The target is an antibiotic biosynthesis monooxygenase from the Terrabacteria group.

Target sequence: MGFRRAPLNDLYTHGRWVVKEGAQEKLRAAWQEFAEWTSENVPGAIPGQARLLEDLDDPRVFYSFGPWESLEAIAAWRANPGFQERIGRIREVLDSVETHTLRTVVAR

Starting nanobody, numbered sequentially along the chain: QVQLQESGGGLVQAGGSLRLSCAASGNIRSITASGWYRQAPGKEREFVAGIQGGVTFYADSVKGRFTISRDNAKNTVYLQMNSLKPEDTAVYYCAALGRYSLLAYWGQGTQVTVSS

A model of the two together, with the target as the first chain:
Amino acid sequence: MGFRRAPLNDLYTHGRWVVKEGAQEKLRAAWQEFAEWTSENVPGAIPGQARLLEDLDDPRVFYSFGPWESLEAIAAWRANPGFQERIGRIREVLDSVETHTLRTVVAR
Amino acid sequence: QVQLQESGGGLVQAGGSLRLSCAASGNIRSITASGWYRQAPGKEREFVAGIQGGVTFYADSVKGRFTISRDNAKNTVYLQMNSLKPEDTAVYYCAALGRYSLLAYWGQGTQVTVSS
Repeated sequence: MGFRRAPLNDLYTHGRWVVKEGAQEKLRAAWQEFAEWTSENVPGAIPGQARLLEDLDDPRVFYSFGPWESLEAIAAWRANPGFQERIGRIREVLDSVETHTLRTVVAR
Repeated sequence: QVQLQESGGGLVQAGGSLRLSCAASGNIRSITASGWYRQAPGKEREFVAGIQGGVTFYADSVKGRFTISRDNAKNTVYLQMNSLKPEDTAVYYCAALGRYSLLAYWGQGTQVTVSS
């Protein structure tokens, strides 16, 4: 009856990750394992769409985005012992990290 | 460092109400989300209610009966529990999530017991 529209992801988590000097590959490998663990173990993670992106202007800075089904799923993820263990180890290779929980307000 | 202190637990008859409080201290500007979990004897800890910014969300088992809220002036998160049932009996834990640490911080827990 109308045009088909792709479902819109409403919620995202975002991270800005600043690695210690020379730790780029350590972050990439640890984040990949963390994302795989999340996809396999955390209800409400939307599979296949998480990204870790390199800042081309600053080689120590990375950005992550991942869509989620609900705020409950995000909260459960962050509180999960598996999350806490993995984040604890990832933080050892970071100078800093900052996270945000975001809702889509415009989409095409 | 964030410290959380719960209060307001106790014994109440079914149908009654209680209000739990969770006062936060330390680096409170680093908190991005807060919530309540509960654990009954012999069961896994389960999510009850959360607040992210001004947005609240609830487990299905408590929707319509429980309300989470935040008083920013007091750095305190509340759980108003109405129409309590024996099934709500548990230790209730306050949790907060760190924006810059990504760590979860937990209170010590407060016992809620709902009798018939």

None of these binders has been made or assayed, and all structures and binding effects are computed predictions.

In the first round, the predicted effect of F57L with L97I is to reduce binding sharply. Binder Phe57, in CDR2, lies against the target's helical Leu71, Glu72 and Ala75, whereas leucine meets only Ala75 and Ala76. In CDR3, Ile97 touches target Arg78 as leucine did. Contacts also shift elsewhere, with binder Leu102 losing target Phe83, which suggests that the nanobody sits differently. The starting design remains the baseline.

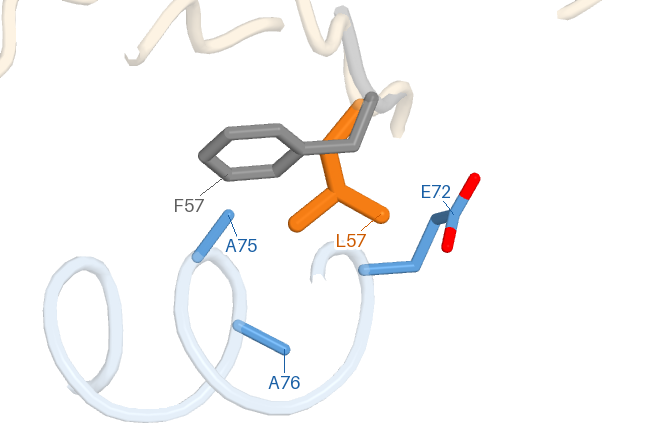
F57L near target Glu72, Ala75 and Ala76, with the old binder laid onto the new pose, the old side chain gray, the new one orange and target residues blue. These views use one predicted model apiece and draw its polar contacts as dashes; only those that persist from model to model count as bonds in the text.

In the second round, V55D keeps predicted binding about steady. The aspartate preserves this CDR2 position's contact with target Leu71 and adds a salt bridge to target Arg103. The cost of partly removing water from the charges may offset their attraction, and the mutation is not adopted here.

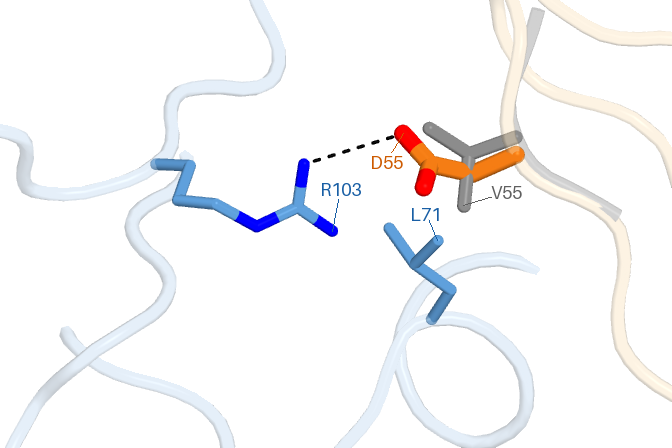
V55D beside target Leu71 and Arg103.

For R99M with L102K, the prediction is that binding deteriorates severely. In the baseline, binder Arg99 hydrogen-bonds to the target strand at Thr99 and His100, while binder Leu102 nestles among target Trp17, Phe83, Ile87, Val97 and Thr99. The variant cannot be placed reliably, so its contacts are unknown. A charged lysine probably suits that largely nonpolar pocket poorly, although losing the arginine may also matter. The pair is discarded.

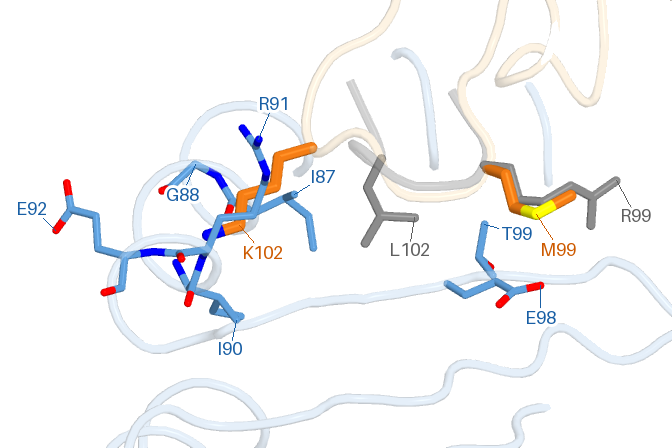
L102K and R99M laid onto the earlier design's pose, near target Ile87, Arg91, Glu98 and Thr99.

What F57W, L97W, G98N and R99N do together is greatly weaken modelled binding. Binder Trp57 keeps the helix contacts of phenylalanine, and Trp97 reaches target Phe83 as well as Arg78. However, binder Asn98 loses the backbone hydrogen bond that glycine made to Arg78, and Asn99 holds target Thr99 through its backbone but gives up Glu98 and His100. These losses may outweigh the added packing, and the baseline stands.

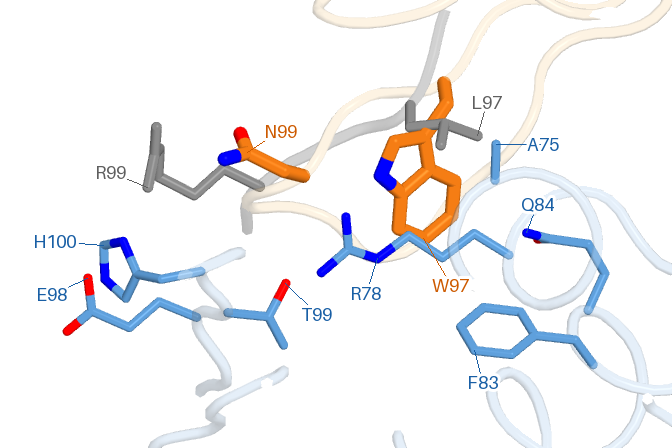
R99N and L97W with target Arg78, Phe83, Glu98, Thr99 and His100.

In the fifth round, Y100P with L102R lowers predicted binding steeply. Binder Tyr100 had rested on target Glu98 and Leu102 had filled the nonpolar pocket, but the variant has no dependable binding geometry. Arginine would bring charge into that pocket, and proline could distort the loop beside its pairing with the target strand. Either might account for the result, and neither is kept.

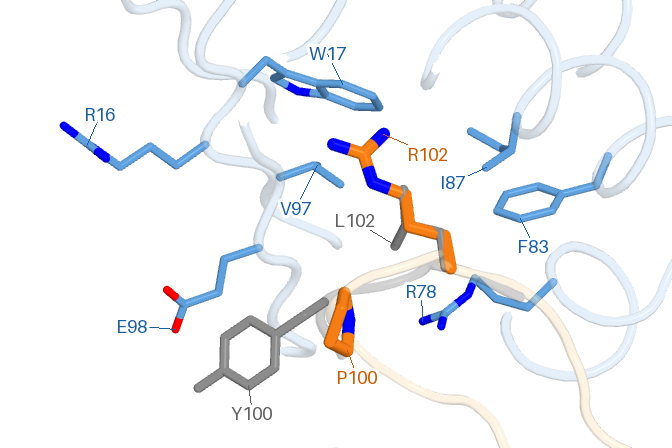
L102R and Y100P laid onto the earlier design's pose, near target Trp17, Phe83, Ile87, Val97 and Glu98.

For T32S with A33E, the computed result is that binding improves. In CDR1, Thr32 only grazed target Arg78, and serine makes no lasting contact. Binder Ala33 had no stable partner, whereas glutamate reaches target Ala75 and forms a salt bridge with Arg78. This charge pairing is a plausible source of the gain, although the mutations are not tested separately. Both enter the baseline.

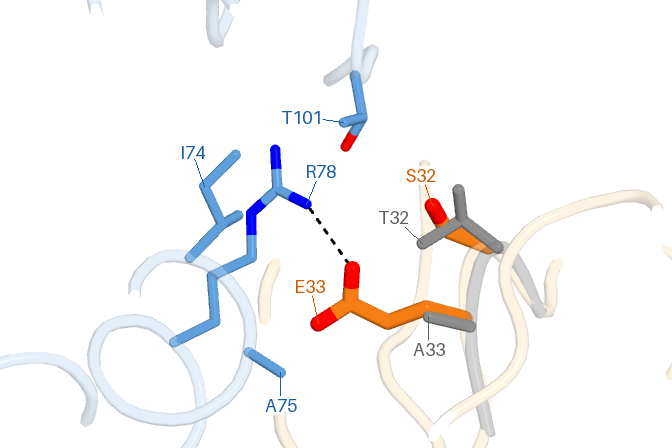
A33E and T32S with target Ile74, Ala75, Arg78 and Thr101.

The predicted effect of A104M is to strengthen binding. Alanine at this CDR3 position touched only target Gln84. Methionine keeps that contact and the backbone hydrogen bond to Gln84, while extending across target Arg78 and Ala79. Its long, flexible side chain appears to cover helical surface that a methyl group cannot reach. Met104 is carried forward.

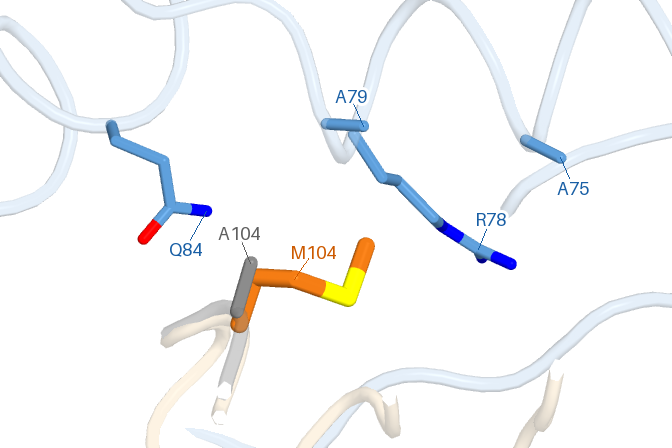
A104M with target Ala75, Arg78, Ala79 and Gln84.

In the eighth round, F57M, R99I, Y100V and S101N lower expected binding substantially. Binder Met57 retains only Leu71 on the target helix, and Ile99 keeps only its backbone pairing with target Thr99. Binder Val100 no longer rests on target Glu98, and Asn101 loses the backbone hydrogen bond to target Arg91. With the interface thinned at both CDR2 and CDR3, no single mutation can be blamed. The set is dropped.

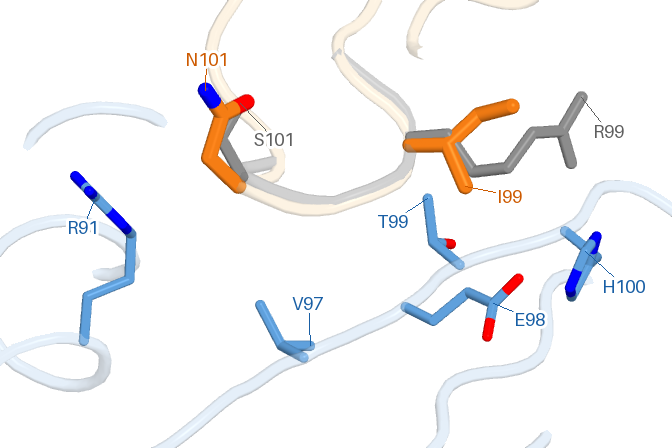
R99I and S101N with target Arg91, Val97, Glu98, Thr99 and His100.

For S101A alone, the prediction is that binding deteriorates. The backbone hydrogen bond to target Arg91 survives, and binder Arg99 even gains packing against target Thr99, so the contacts do not explain the decline. The serine hydroxyl might help to shape or solvate the loop. Serine stays in the baseline.

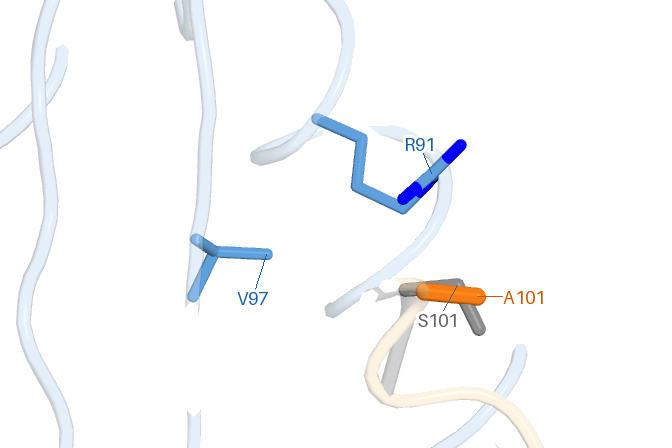
S101A beside target Arg91 and Val97.

The combined effect of V55I, L97M, R99Y and S101G is to reduce predicted binding. Binder Ile55 still touches target Leu71, Met97 adds target Phe83, and Gly101 gains a backbone hydrogen bond to target Val97. Binder Tyr99 keeps its backbone pairing, but trades arginine's side-chain hydrogen bonds and contact with target Glu98 for packing on His100. Hydrogen bonds to target Thr101 and Gln84 also disappear elsewhere. The polar losses may outweigh the gains, and the baseline is unchanged.

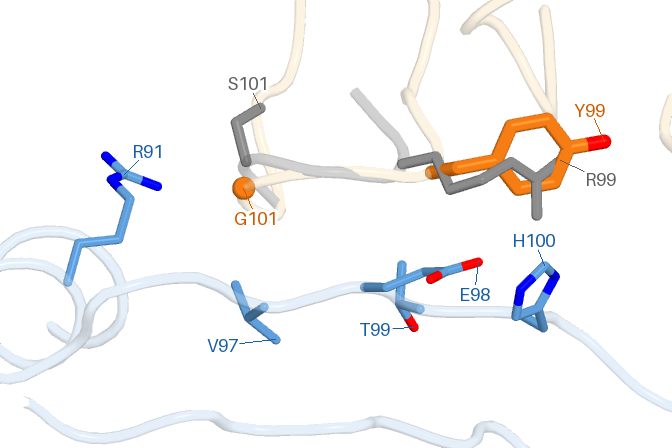
R99Y and S101G with target Arg91, Val97, Glu98, Thr99 and His100.

In the eleventh round, F57N, R99K, Y100K and L103F lower modelled binding sharply. Binder Phe103 spreads from target Arg91 onto Ile87 and Gly88, and Lys100 still lies against target Glu98. However, binder Asn57 loses target Glu72 and Ala75, and Lys99 retains only the backbone pairing with target Thr99. Positive charge alone thus seems unable to reproduce the contacts of arginine, whose guanidinium group is a more versatile hydrogen-bond donor. None of these mutations is retained.

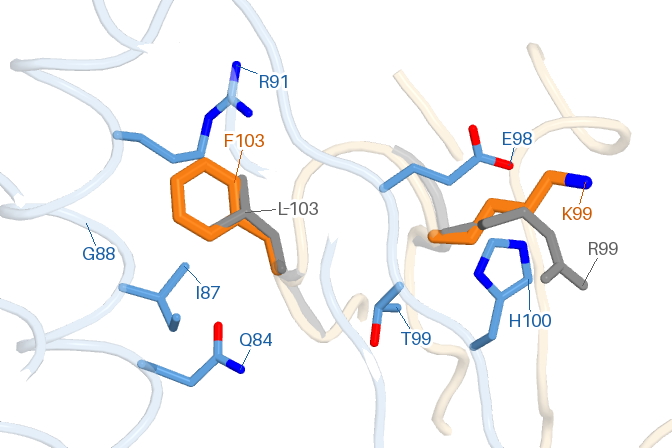
R99K and L103F with target Ile87, Gly88, Arg91, Glu98, Thr99 and His100.

For A59I, the computed result is that binding holds roughly steady. Like alanine, isoleucine at this CDR2 position only brushes target Glu72. The backbone of binder Tyr58 gains a hydrogen bond to Glu72, while binder Val55 and Phe57 lose target Leu71 and Ala75, respectively. These changes appear to cancel, and the baseline keeps alanine.

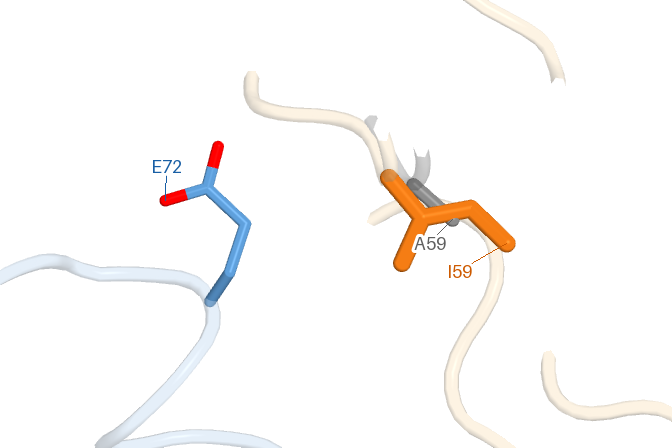
A59I beside target Glu72.

What Q52N, F57Y, L97E and M104I do together is greatly reduce predicted binding. Binder Tyr57 preserves the helix contacts, and Glu97 gains a salt bridge to target Arg78. The shorter Asn52, however, loses the hydrogen bond to target Thr101, and the branched Ile104 no longer reaches Arg78. Because binder Glu33 already pairs with that arginine, another carboxylate may add little and crowd like charges together. The baseline is retained.

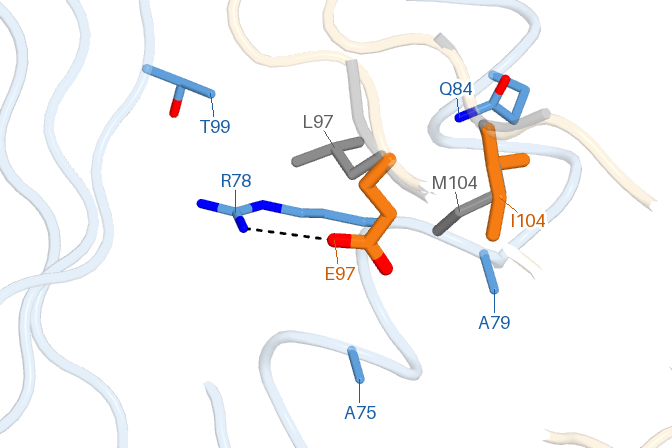
M104I and L97E with target Ala75, Arg78, Ala79 and Gln84.

In the fourteenth round, V55D, L97F, G98D and S101T raise predicted binding. Binder Asp55 again pairs with target Arg103, and Phe97 spans target Arg78 and Phe83, where leucine met only the arginine. Binder Thr101 keeps both a hydroxyl and the backbone hydrogen bond to target Arg91. Binder Asp98 finds no steady partner, but neighbouring Arg99 gains a salt bridge to target Glu98 and a further hydrogen bond to Thr99. Since V55D alone was about neutral on an earlier baseline, the gain probably involves the CDR3 changes. All four mutations are carried forward.

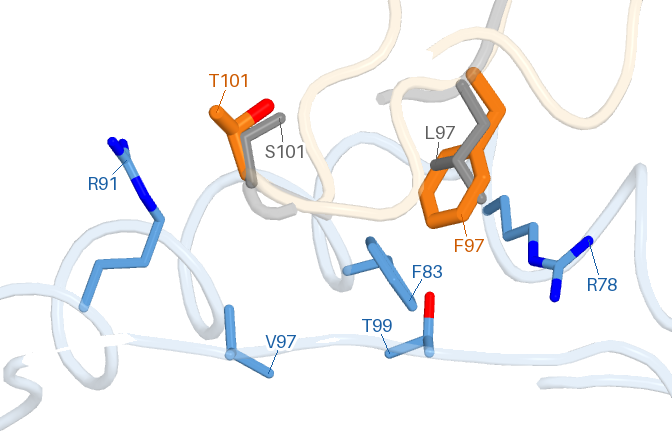
L97F and S101T with target Arg78, Phe83, Arg91, Val97 and Thr99.

For F57G, F97L, L102I and L103F, the prediction is that binding deteriorates severely. Binder Gly57 has no side chain to cover the target helix, and Leu97 falls short of target Phe83. Binder Ile102 still occupies the pocket but loses the backbone hydrogen bond to target Gln84. The wider contact of binder Phe103 with target Ile87, Gly88 and Arg91 apparently cannot compensate, and the set is rejected.

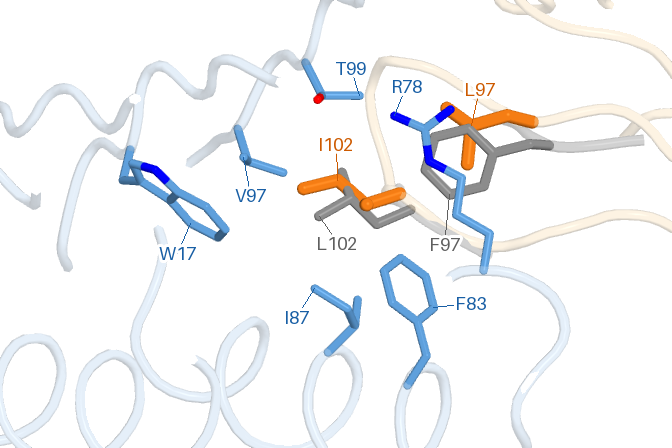
L102I and F97L with target Trp17, Arg78, Phe83, Ile87 and Val97.

The effect of F97V with L103D is to weaken expected binding greatly. Binder Val97 keeps target Arg78 but loses Phe83. Binder Asp103 forms a salt bridge with target Arg91, which leucine only skimmed, while adjacent Leu102 loses target Val97. An ion pair seems a poor exchange for this nonpolar packing, and neither mutation is kept.

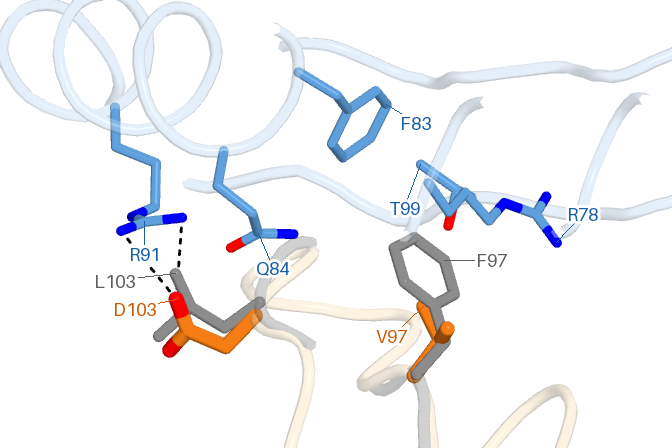
F97V and L103D with target Arg78, Phe83, Gln84 and Arg91.

The best design overall comes from the fourteenth round. It carries T32S, A33E, V55D, L97F, G98D, S101T and A104M, and is predicted to bind far better than the starting nanobody, with a confidently modelled interface.

Final sequence: QVQLQESGGGLVQAGGSLRLSCAASGNIRSISESGWYRQAPGKEREFVAGIQGGDTFYADSVKGRFTISRDNAKNTVYLQMNSLKPEDTAVYYCAAFDRYTLLMYWGQGTQVTVSS

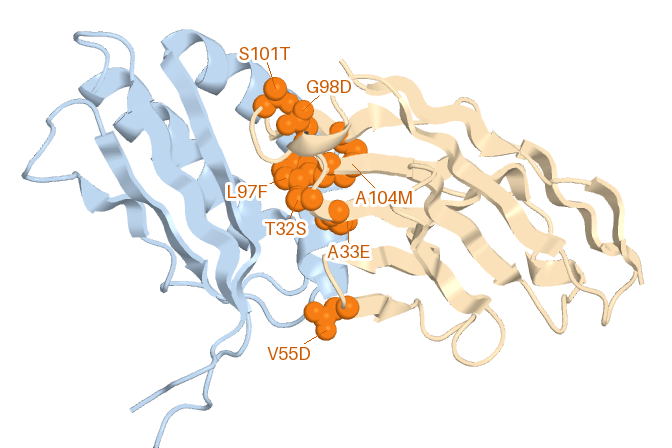
The whole final complex, with the target pale blue, the binder pale orange and side chains that differ from the start shown as orange spheres.

Against this target, the predictions favor a CDR3 that both pairs with the strand and fills the adjoining nonpolar pocket. Binder position 99 is best served by arginine, which engages target Glu98, Thr99 and His100, with binder Tyr100 alongside. Position 102 favors leucine, set among target Trp17, Phe83, Ile87 and Val97. Between them, position 101 appears to prefer the small hydroxyl-bearing serine or threonine.

On the helical surface, the predictions favor surrounding target Arg78 with a glutamate at binder position 33, a phenylalanine at 97 that also reaches target Phe83, and a methionine at 104. Binder Phe57 covers target Leu71, Glu72 and Ala75, Gln52 has the length to hydrogen-bond to target Thr101, and framework Tyr37, Phe47 and Trp106 add packing. Aspartate at binder position 55 is tolerated, but only Met104 shows a predicted benefit in isolation.

The predictions disfavor positive charge at binder position 102, replacement of Arg99 or Phe57, valine or isoleucine at 97, and alanine at 101, although all but the last are inferred from combined mutations. They also give little reason to add a salt bridge or a bulky ring at the expense of existing packing and hydrogen bonds.